# Editing a nanobody against a Flavobacterium lipocalin-like protein

A lone tryptophan sits in a loop of this site, among a mix of aromatic, aliphatic and charged residues. The target is a lipocalin-like domain-containing protein from an unclassified Flavobacterium, and the binder is a 118-residue nanobody. Every structure and binding effect here is inferred by computation, not observed.

Target: MKRIISILILSSFLSFIACKNSTENEIRNKYIAEWKSTKKPIPYTATLKINNDNTYDFFSGACMSRSNSKGKWRIENDTIILNSFKPKNCCFLIVFGGNCEKYGKIGENHMFKKSFKDCDLKTEDLYDVFENTKFYIKNEKLVFKKSKVNDCQDLEEWNNDFVLGKTSMK

Starting binder: QVQLQESGGGLVQPGGSLRLSCIASGRGVSRKRMGWFRQVPGKERTFVSGISWTGVITYYVNSVKGRFTISRDRAKNTVYLQMNSLKPEDTAVYYCAALDVPAKRWYWGQGTQVTVSS

Here is the predicted structure of the unmutated complex.
């Protein structure tokens, strides 16, 4: 009788753990993909790859601009949160969405900072900085969740409407 | 918010030269990458040349390298495109463009016509 009760209790506990892990995997699987902006001849192209190993790769570019970023991601309350690694090379830092408190206001003379103090910039390379930057899925699209620190941007087109679609969805 | 005004277009013979100017005004123009695009009727607008906000880094499409030179006067918020050895295939409307890299947004001028013909 005690062994049968213990087996039933352990079986219930294992079933609860399996259900929880399945739900977490379902949320993760919604985000694990390659996400791209709509490709046009002139607009800024962006690609965000969310990898199964809790890393991401970000690339954005246009004819005369190229930036990238790498880092880690996690899920919090059905939202994906990105944090970039520190860049290894000398480059200009671009805060994704802007951050008036840390990197100055967009439109001010000190918006861009170097990745290392007094380093030499050969190419004006850019690095996108993600700092607890949040995205969520709405209508099968990955949507940037703007926060208070992003309000200093002089960029109406990029407010709450930075939106990416899956490349494998048709 | 950002305004771009081109000038310097016109009619020129093959092998001739023109200098385009673009005066930029508005918030943060000194920190934008600037460039020139061109458009032939019925076709999409294509990249010609670009320059970083410092003026140190320049970009050219292969068909204009060695013939066109982009430069920037930061004090005047003006970008120049010196076009030498002009060919009939350079005939287009030339647009000044500004790129706000953090915003990932383009700003455009009204365009200036360049015509290269005998």
């Amino acid at each position: 009788m005690k062994r049968i009760i213990s087996i039933l209790i352990l079986s219930s506990f294992l079933s609860f753990i399996a259900c929880k892990n399945s739900t977490e995997n379902e949320i993760r699987n919604k985000y694990i993909a390659e996400w791209k902006s709509t490709k046009k001849p002139i607009p800024y192209t962006a690609t965000l790859k969310i990898n199964n190993d809790n890393t991401y790769d970000f690339f954005s570019g246009a004819c005369m601009s190229r930036s990238n970023s790498k880092g880690k991601w996690r899920i919090e309350n059905d939202t994906i949160i990105l944090n970039s690694f520190k860049p290894k090379n000398c480059c200009f830092l671009i805060v994704f969405g802007g951050n008036c408190e840390k990197y100055g206001k967009i439109g001010e003379n000190h918006m861009f900072k170097k990745s290392f103090k007094d380093c030499d910039l050969k190419t004006e390379d850019l690095y996108d900085v993600f700092e607890n930057t949040k995205f969520y899925i709405k209508n099968e699209k990955l949507v940037f969740k703007k926060s208070k620190v992003n309000d200093c941007q002089d960029l109406e087109e990029w407010n709450n409407d930075f939106v990416l679609g899956k490349t494998s969805m048709k | 918010q950002v305004q771009l005004q081109e000038s310097g277009g016109g009619l020129v013979q093959p092998g001739g030269s023109l200098r385009l100017s673009c005066i930029a005004s508005g918030r943060g123009v000194s920190r934008k990458r600037m460039g020139w695009f061109r458009q032939v009727p019925g076709k999409e607008r294509t990249f010609v040349s670009g320059i970083s906000w410092t003026g140190v880094i320049t970009y050219y499409v292969n068909s204009v390298k060695g013939r066109f030179t982009i430069s920037r006067d930061r004090a005047k918020n003006t970008v120049y495109l010196q076009m030498n050895s002009l060919k009939p295939e350079d005939t287009a409307v030339y647009y000044c463009a500004a790129l706000d890299v953090p915003a990932k947004r383009w700003y455009w001028g009204q365009g200036t016509q360049v015509t290269v013909s005998s």

Numbering is sequential along each chain, not by an antibody scheme. Each step edits the incumbent, the best design so far. Initially that is the starting binder, which has no reliable modelled pose.

## Step 1: Lys104Asn

Q: Does Lys104Asn, in CDR3, improve predicted complementarity with the target?

A: No, predicted binding worsens. The edit removes a positive charge, but neither design docks convincingly, so contacts cannot explain the loss. The incumbent stays.

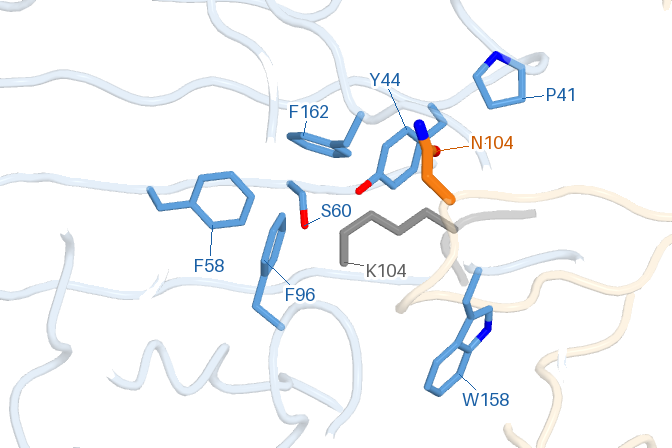
Lys104Asn with target Tyr44, Phe58 and Phe96, showing the old side chain in gray, the new in orange and the target in blue. Throughout, dashed lines are the polar contacts of just the one model drawn; some don't hold up in repeat predictions, and the text doesn't count them.

## Step 2: Pro102Gly

Q: With Pro102Gly, in CDR3, is predicted binding tightened or loosened?

A: Tightened, by the look of it, and the edit is kept. A credible pose appears, with glycine just grazing target Ile94 and Trp158. So little contact suggests that the gain comes from freeing the loop of proline's rigid ring.

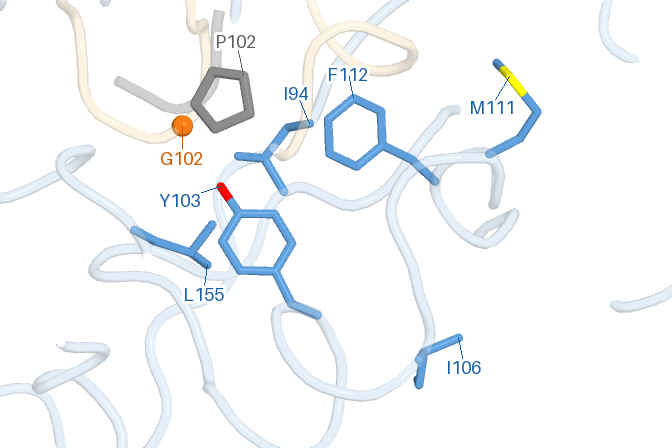
Pro102Gly with target Ile94, Tyr103 and Phe112.

## Step 3: Arg31Lys + Lys104Arg

Q: Would Arg31Lys + Lys104Arg disrupt modelled binding?

A: No, it looks undisturbed, and the incumbent stays. In CDR1, lysine trades Arg31's backbone hydrogen bond to target Gly107 for one to His110 and leaves Phe112. Binder Lys104 lies among target Tyr44, Phe58, Phe96 and Phe162, hydrogen-bonding to Ser60 and forming a salt bridge with Asp128. Arginine keeps both polar links and most of the aromatic contact, which may be why it is tolerated.

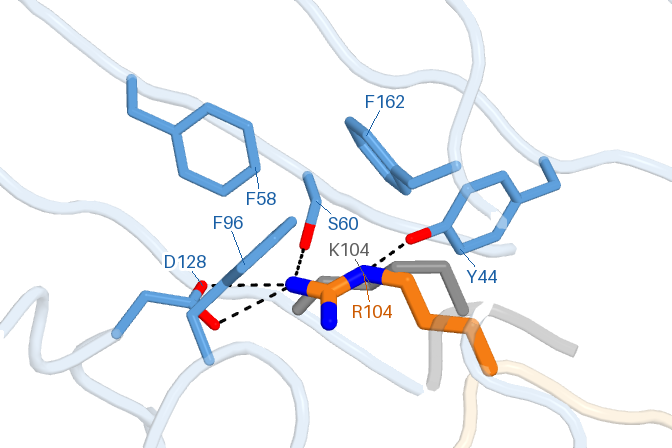
Lys104Arg with target Tyr44, Ser60 and Asp128.

## Step 4: Gly26His + Lys104Met

Q: True or false: Gly26His + Lys104Met weakens predicted binding.

A: True, and severely. The pose becomes unreliable and the pair is dropped. Binder Gly26, in CDR1, has no steady contact to lose, whereas methionine cannot replace Lys104's salt bridge to target Asp128. The lost charge is the likelier cause, though histidine may also strain CDR1.

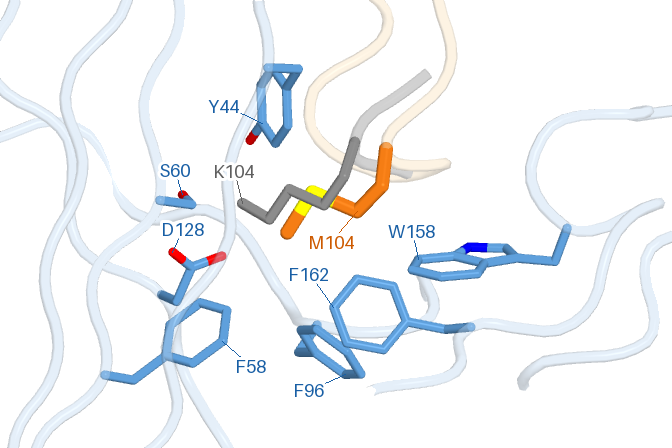
Lys104Met laid onto the earlier pose, with target Phe58, Ser60 and Asp128.

## Step 5: Arg31Tyr

Q: Does Arg31Tyr improve the modelled fit?

A: No, predicted binding is about unchanged, so arginine stays. Tyrosine gives up the hydrogen bond to target Gly107, keeps contact with Phe112 and adds Glu108. This position apparently needs no charge.

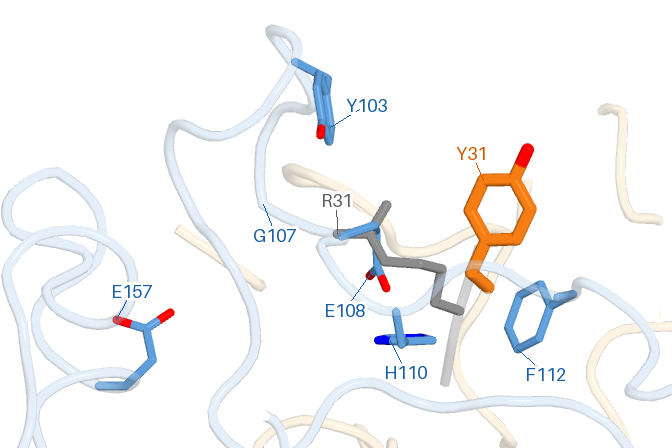
Arg31Tyr with target Gly107, Glu108 and Phe112.

## Step 6: Ser52Val

Q: Does Ser52Val, in CDR2, tighten or loosen predicted binding?

A: It appears to tighten it, and valine joins the incumbent. Serine hydrogen-bonds to target Glu124, while valine simply rests against that residue. A snug nonpolar contact may be worth more here than a hydrogen bond that water could also supply.

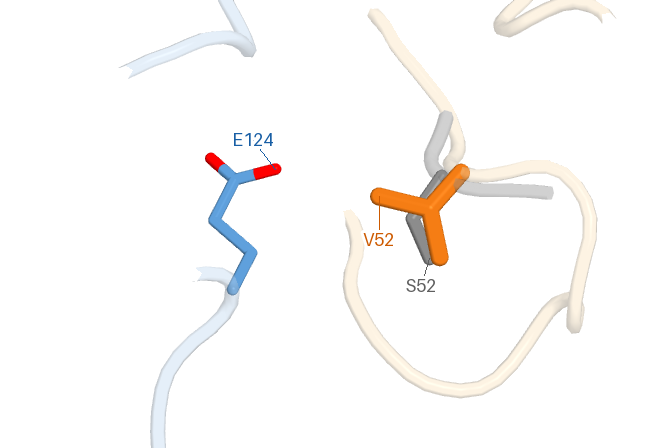
Ser52Val with target Glu124.

## Step 7: Arg27Asn + Lys104Asn

Q: Would Arg27Asn + Lys104Asn be expected to disrupt binding?

A: Yes, predicted binding falls sharply, no dependable pose remains, and both edits are discarded. Before the change, Arg27 in CDR1 touches target Glu156, and binder Lys104 links to Ser60 and Asp128. Asparagine is short and neutral, so blame plausibly falls on position 104, as in step 1, although this pair does not isolate it.

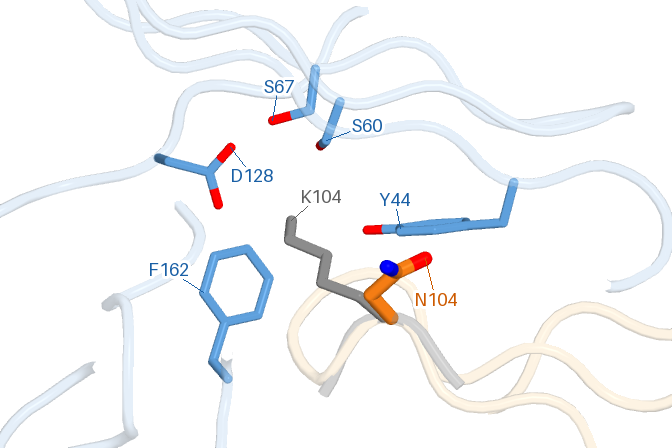
Lys104Asn laid onto the earlier pose, with target Tyr44, Ser60 and Asp128.

## Step 8: Ser30Tyr + Gly102Glu

Q: True or false: Ser30Tyr + Gly102Glu makes a weaker predicted binder.

A: False, it makes a stronger one, and both edits carry forward. In CDR1, tyrosine reaches target Glu108 and Asn109, where serine holds nothing steadily. Glutamate extends glycine's faint contact into a patch of target Ile94, Gly98, Tyr103, Phe112 and Trp158. Binder Arg27 also gains hydrogen bonds to the backbone of target Cys100 and Gly104. Both larger side chains probably fill empty space.

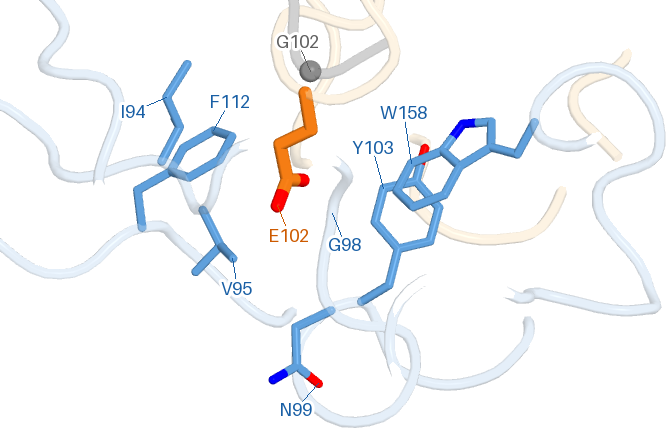
Gly102Glu with target Ile94, Gly98, Tyr103 and Trp158.

## Step 9: Tyr30Lys

Q: Does Tyr30Lys improve computed complementarity?

A: No, predicted binding worsens, so tyrosine stays. Lysine keeps target Asn109 but loses Glu108, despite their opposite charges. Binder Arg27's backbone bonds also vanish, as does the bond from binder Asp100 to target Tyr103. The ring may help seat the neighbouring loops.

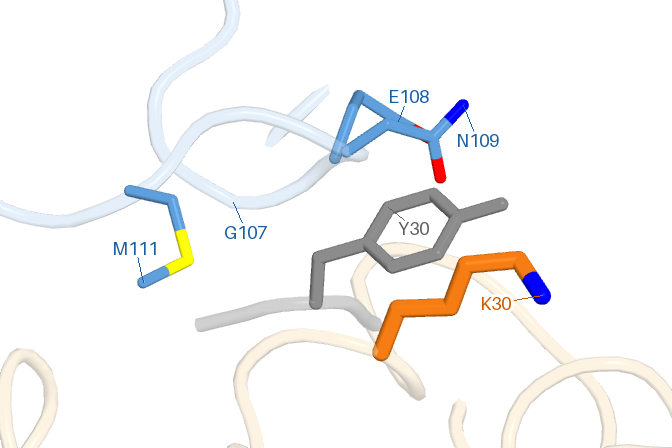
Tyr30Lys with target Glu108 and Asn109.

## Step 10: Ala103Leu + Arg105Ser

Q: With Ala103Leu + Arg105Ser, both in CDR3, is modelled binding tighter or looser?

A: Tighter, it seems, and the pair is adopted. Leucine keeps alanine's contact with target Trp158 and adds Gly97. Serine abandons arginine's contact and backbone hydrogen bond with target Glu157, while binder Glu102 gains contact with Val95 and a bond to Tyr103. Better nonpolar filling may explain the gain, but neither edit is tested alone.

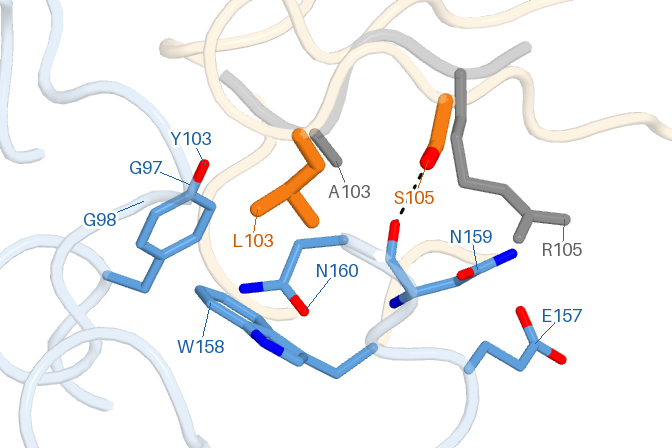
Ala103Leu + Arg105Ser with target Gly97, Glu157 and Trp158.

## Step 11: Tyr107Lys

Q: Would Tyr107Lys, in CDR3, disrupt predicted binding?

A: No, it looks undisturbed, and the incumbent holds. Tyrosine's contact with target Glu157 gives way to a salt bridge with Glu156, while binder Glu102 loses its bond to target Tyr103. These changes may simply cancel.

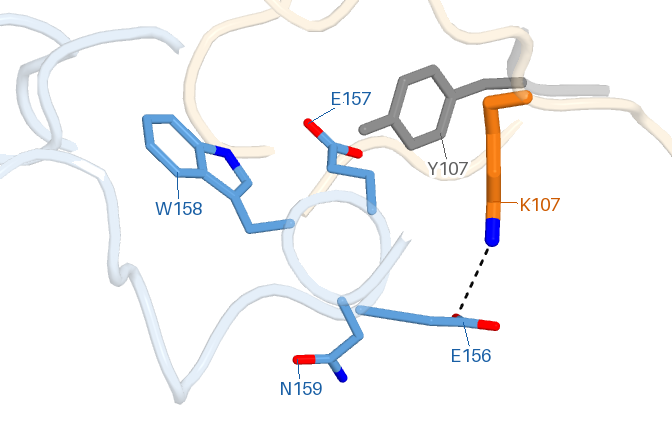
Tyr107Lys with target Glu156 and Glu157.

## Step 12: Arg27Ile

Q: True or false: Arg27Ile lowers predicted affinity.

A: False, it barely shifts, and arginine remains. Isoleucine loses the salt bridge to target Asp154, the backbone bond to Gly104 and contact with Lys105 and Ile106. It touches only target Tyr103 and Leu155, so arginine's network seems less essential than it looks.

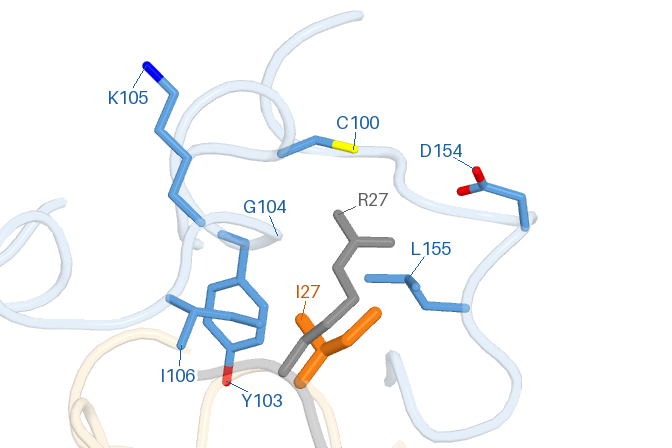
Arg27Ile with target Tyr103, Asp154 and Leu155.

## Step 13: Arg33Thr + Tyr59Asp

Q: Does Arg33Thr + Tyr59Asp improve the predicted interface?

A: No, modelled binding worsens greatly, and the pair is rejected. In CDR1, Arg33 bonds to the backbone of target Met64 and Glu124 and forms a salt bridge with Glu124. In CDR2, Tyr59 leans against Met64. The variant docks differently, with threonine on target Phe112 and aspartate skimming Phe112, Lys113 and Lys114. Losing both holds on Met64 may unseat the binder.

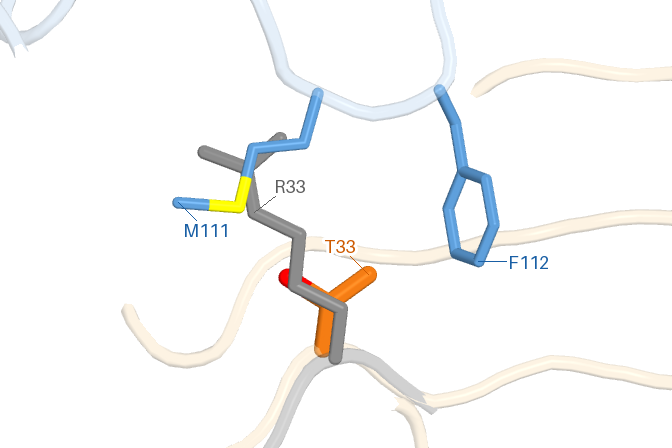
Arg33Thr with target Met111 and Phe112, the old binder laid onto the new pose.

## Step 14: Gly26Ala + Leu103Phe

Q: Is predicted binding tightened or loosened by Gly26Ala + Leu103Phe?

A: Seemingly neither, so the incumbent stands. Alanine, like glycine, only brushes target Ile106. Phenylalanine keeps leucine's contacts with target Gly97 and Trp158 and adds Gly98 and Tyr103. Leucine may already supply enough bulk.

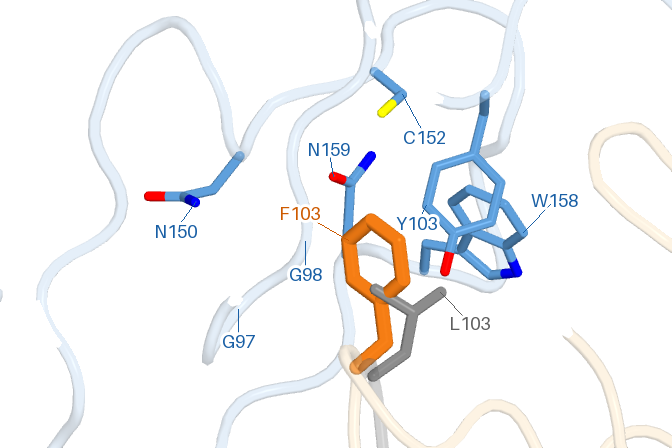
Leu103Phe with target Gly97, Gly98, Tyr103 and Trp158.

## Step 15: Thr54Pro + Tyr59Ser

Q: Would Thr54Pro + Tyr59Ser, both in CDR2, disrupt computed binding?

A: Yes, heavily. No trustworthy pose survives, and neither edit is kept. Proline cannot donate threonine's hydrogen bond to target Glu124, and serine lacks the ring that meets Met64. Either loss could be responsible.

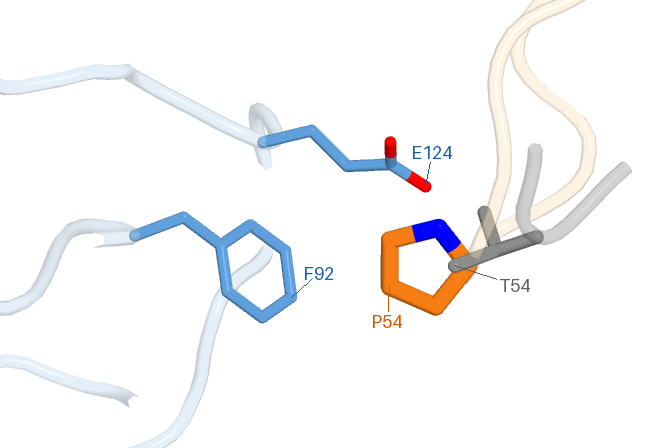
Thr54Pro laid onto the earlier pose, with target Phe92 and Glu124.

## Step 16: Arg33Pro + Trp53Ile

Q: True or false: Arg33Pro + Trp53Ile weakens modelled binding.

A: False, predicted binding strengthens, and this becomes the incumbent. Proline retains only arginine's contact with target Met64. In CDR2, isoleucine keeps tryptophan's contacts with target Met111 and Phe112 and adds Glu124, to which the backbones of binder Ile53 and Thr54 now hydrogen-bond. The smaller side chains may let CDR2 settle closer. Arg33's salt bridge is dispensable in this combination, which shifts suspicion in step 13 toward Tyr59Asp.

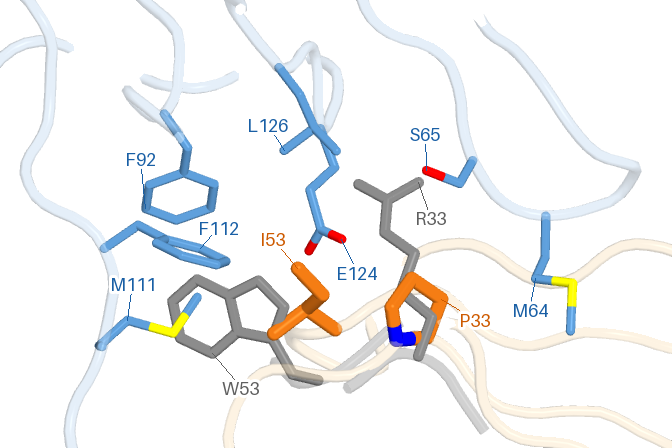
Arg33Pro + Trp53Ile with target Met64, Met111, Phe112 and Glu124.

## Step 17: Arg27Val + Pro33Trp

Q: Does Arg27Val + Pro33Trp improve predicted complementarity?

A: No, predicted binding worsens, and the incumbent stays. Of arginine's many partners, valine keeps only target Tyr103. Tryptophan touches target Met64 and Ser65, but binder Trp106 loses Met64. Since isoleucine is tolerated at position 27, crowding at 33 is plausible, though valine may also be too short.

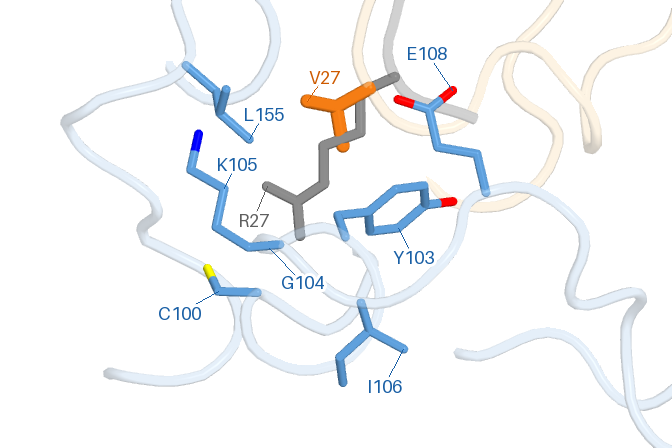
Arg27Val with target Tyr103, Gly104 and Leu155.

## What this target wants

The best design comes from step 16, with a confident modelled interface and far better predicted binding than the start. It carries Ser30Tyr + Arg33Pro + Ser52Val + Trp53Ile + Pro102Glu + Ala103Leu + Arg105Ser.

Final binder: QVQLQESGGGLVQPGGSLRLSCIASGRGVYRKPMGWFRQVPGKERTFVSGIVITGVITYYVNSVKGRFTISRDRAKNTVYLQMNSLKPEDTAVYYCAALDVELKSWYWGQGTQVTVSS

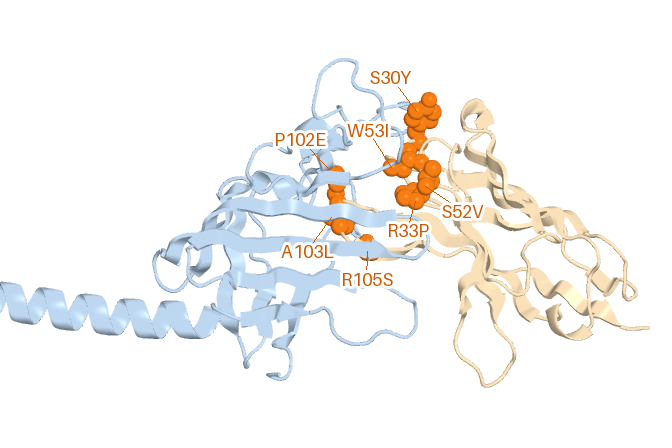
The final complex, with the target pale blue, the binder pale orange and side chains that differ from the start as orange spheres.

In CDR3, the predictions favor a long, positive side chain at binder position 104, reaching past the target's aromatic rings to Ser60 and Asp128. They also favor glutamate at 102, against target Ile94 and Phe112, and leucine or phenylalanine at 103, against Trp158.

In CDR2, they favor valine at 52, isoleucine at 53 and threonine at 54 around target Glu124. Target Met64 is best met by binder Tyr59 and a compact proline at 33, and target Asn109 by tyrosine at 30. Binder positions 27, 31 and 107 tolerate some variation.

The predictions argue against a neutral residue at binder position 104, proline at 102 and lysine at 30. With less certainty, because these edits come paired, they also discourage proline at 54, a small polar residue at 59 and tryptophan at 33.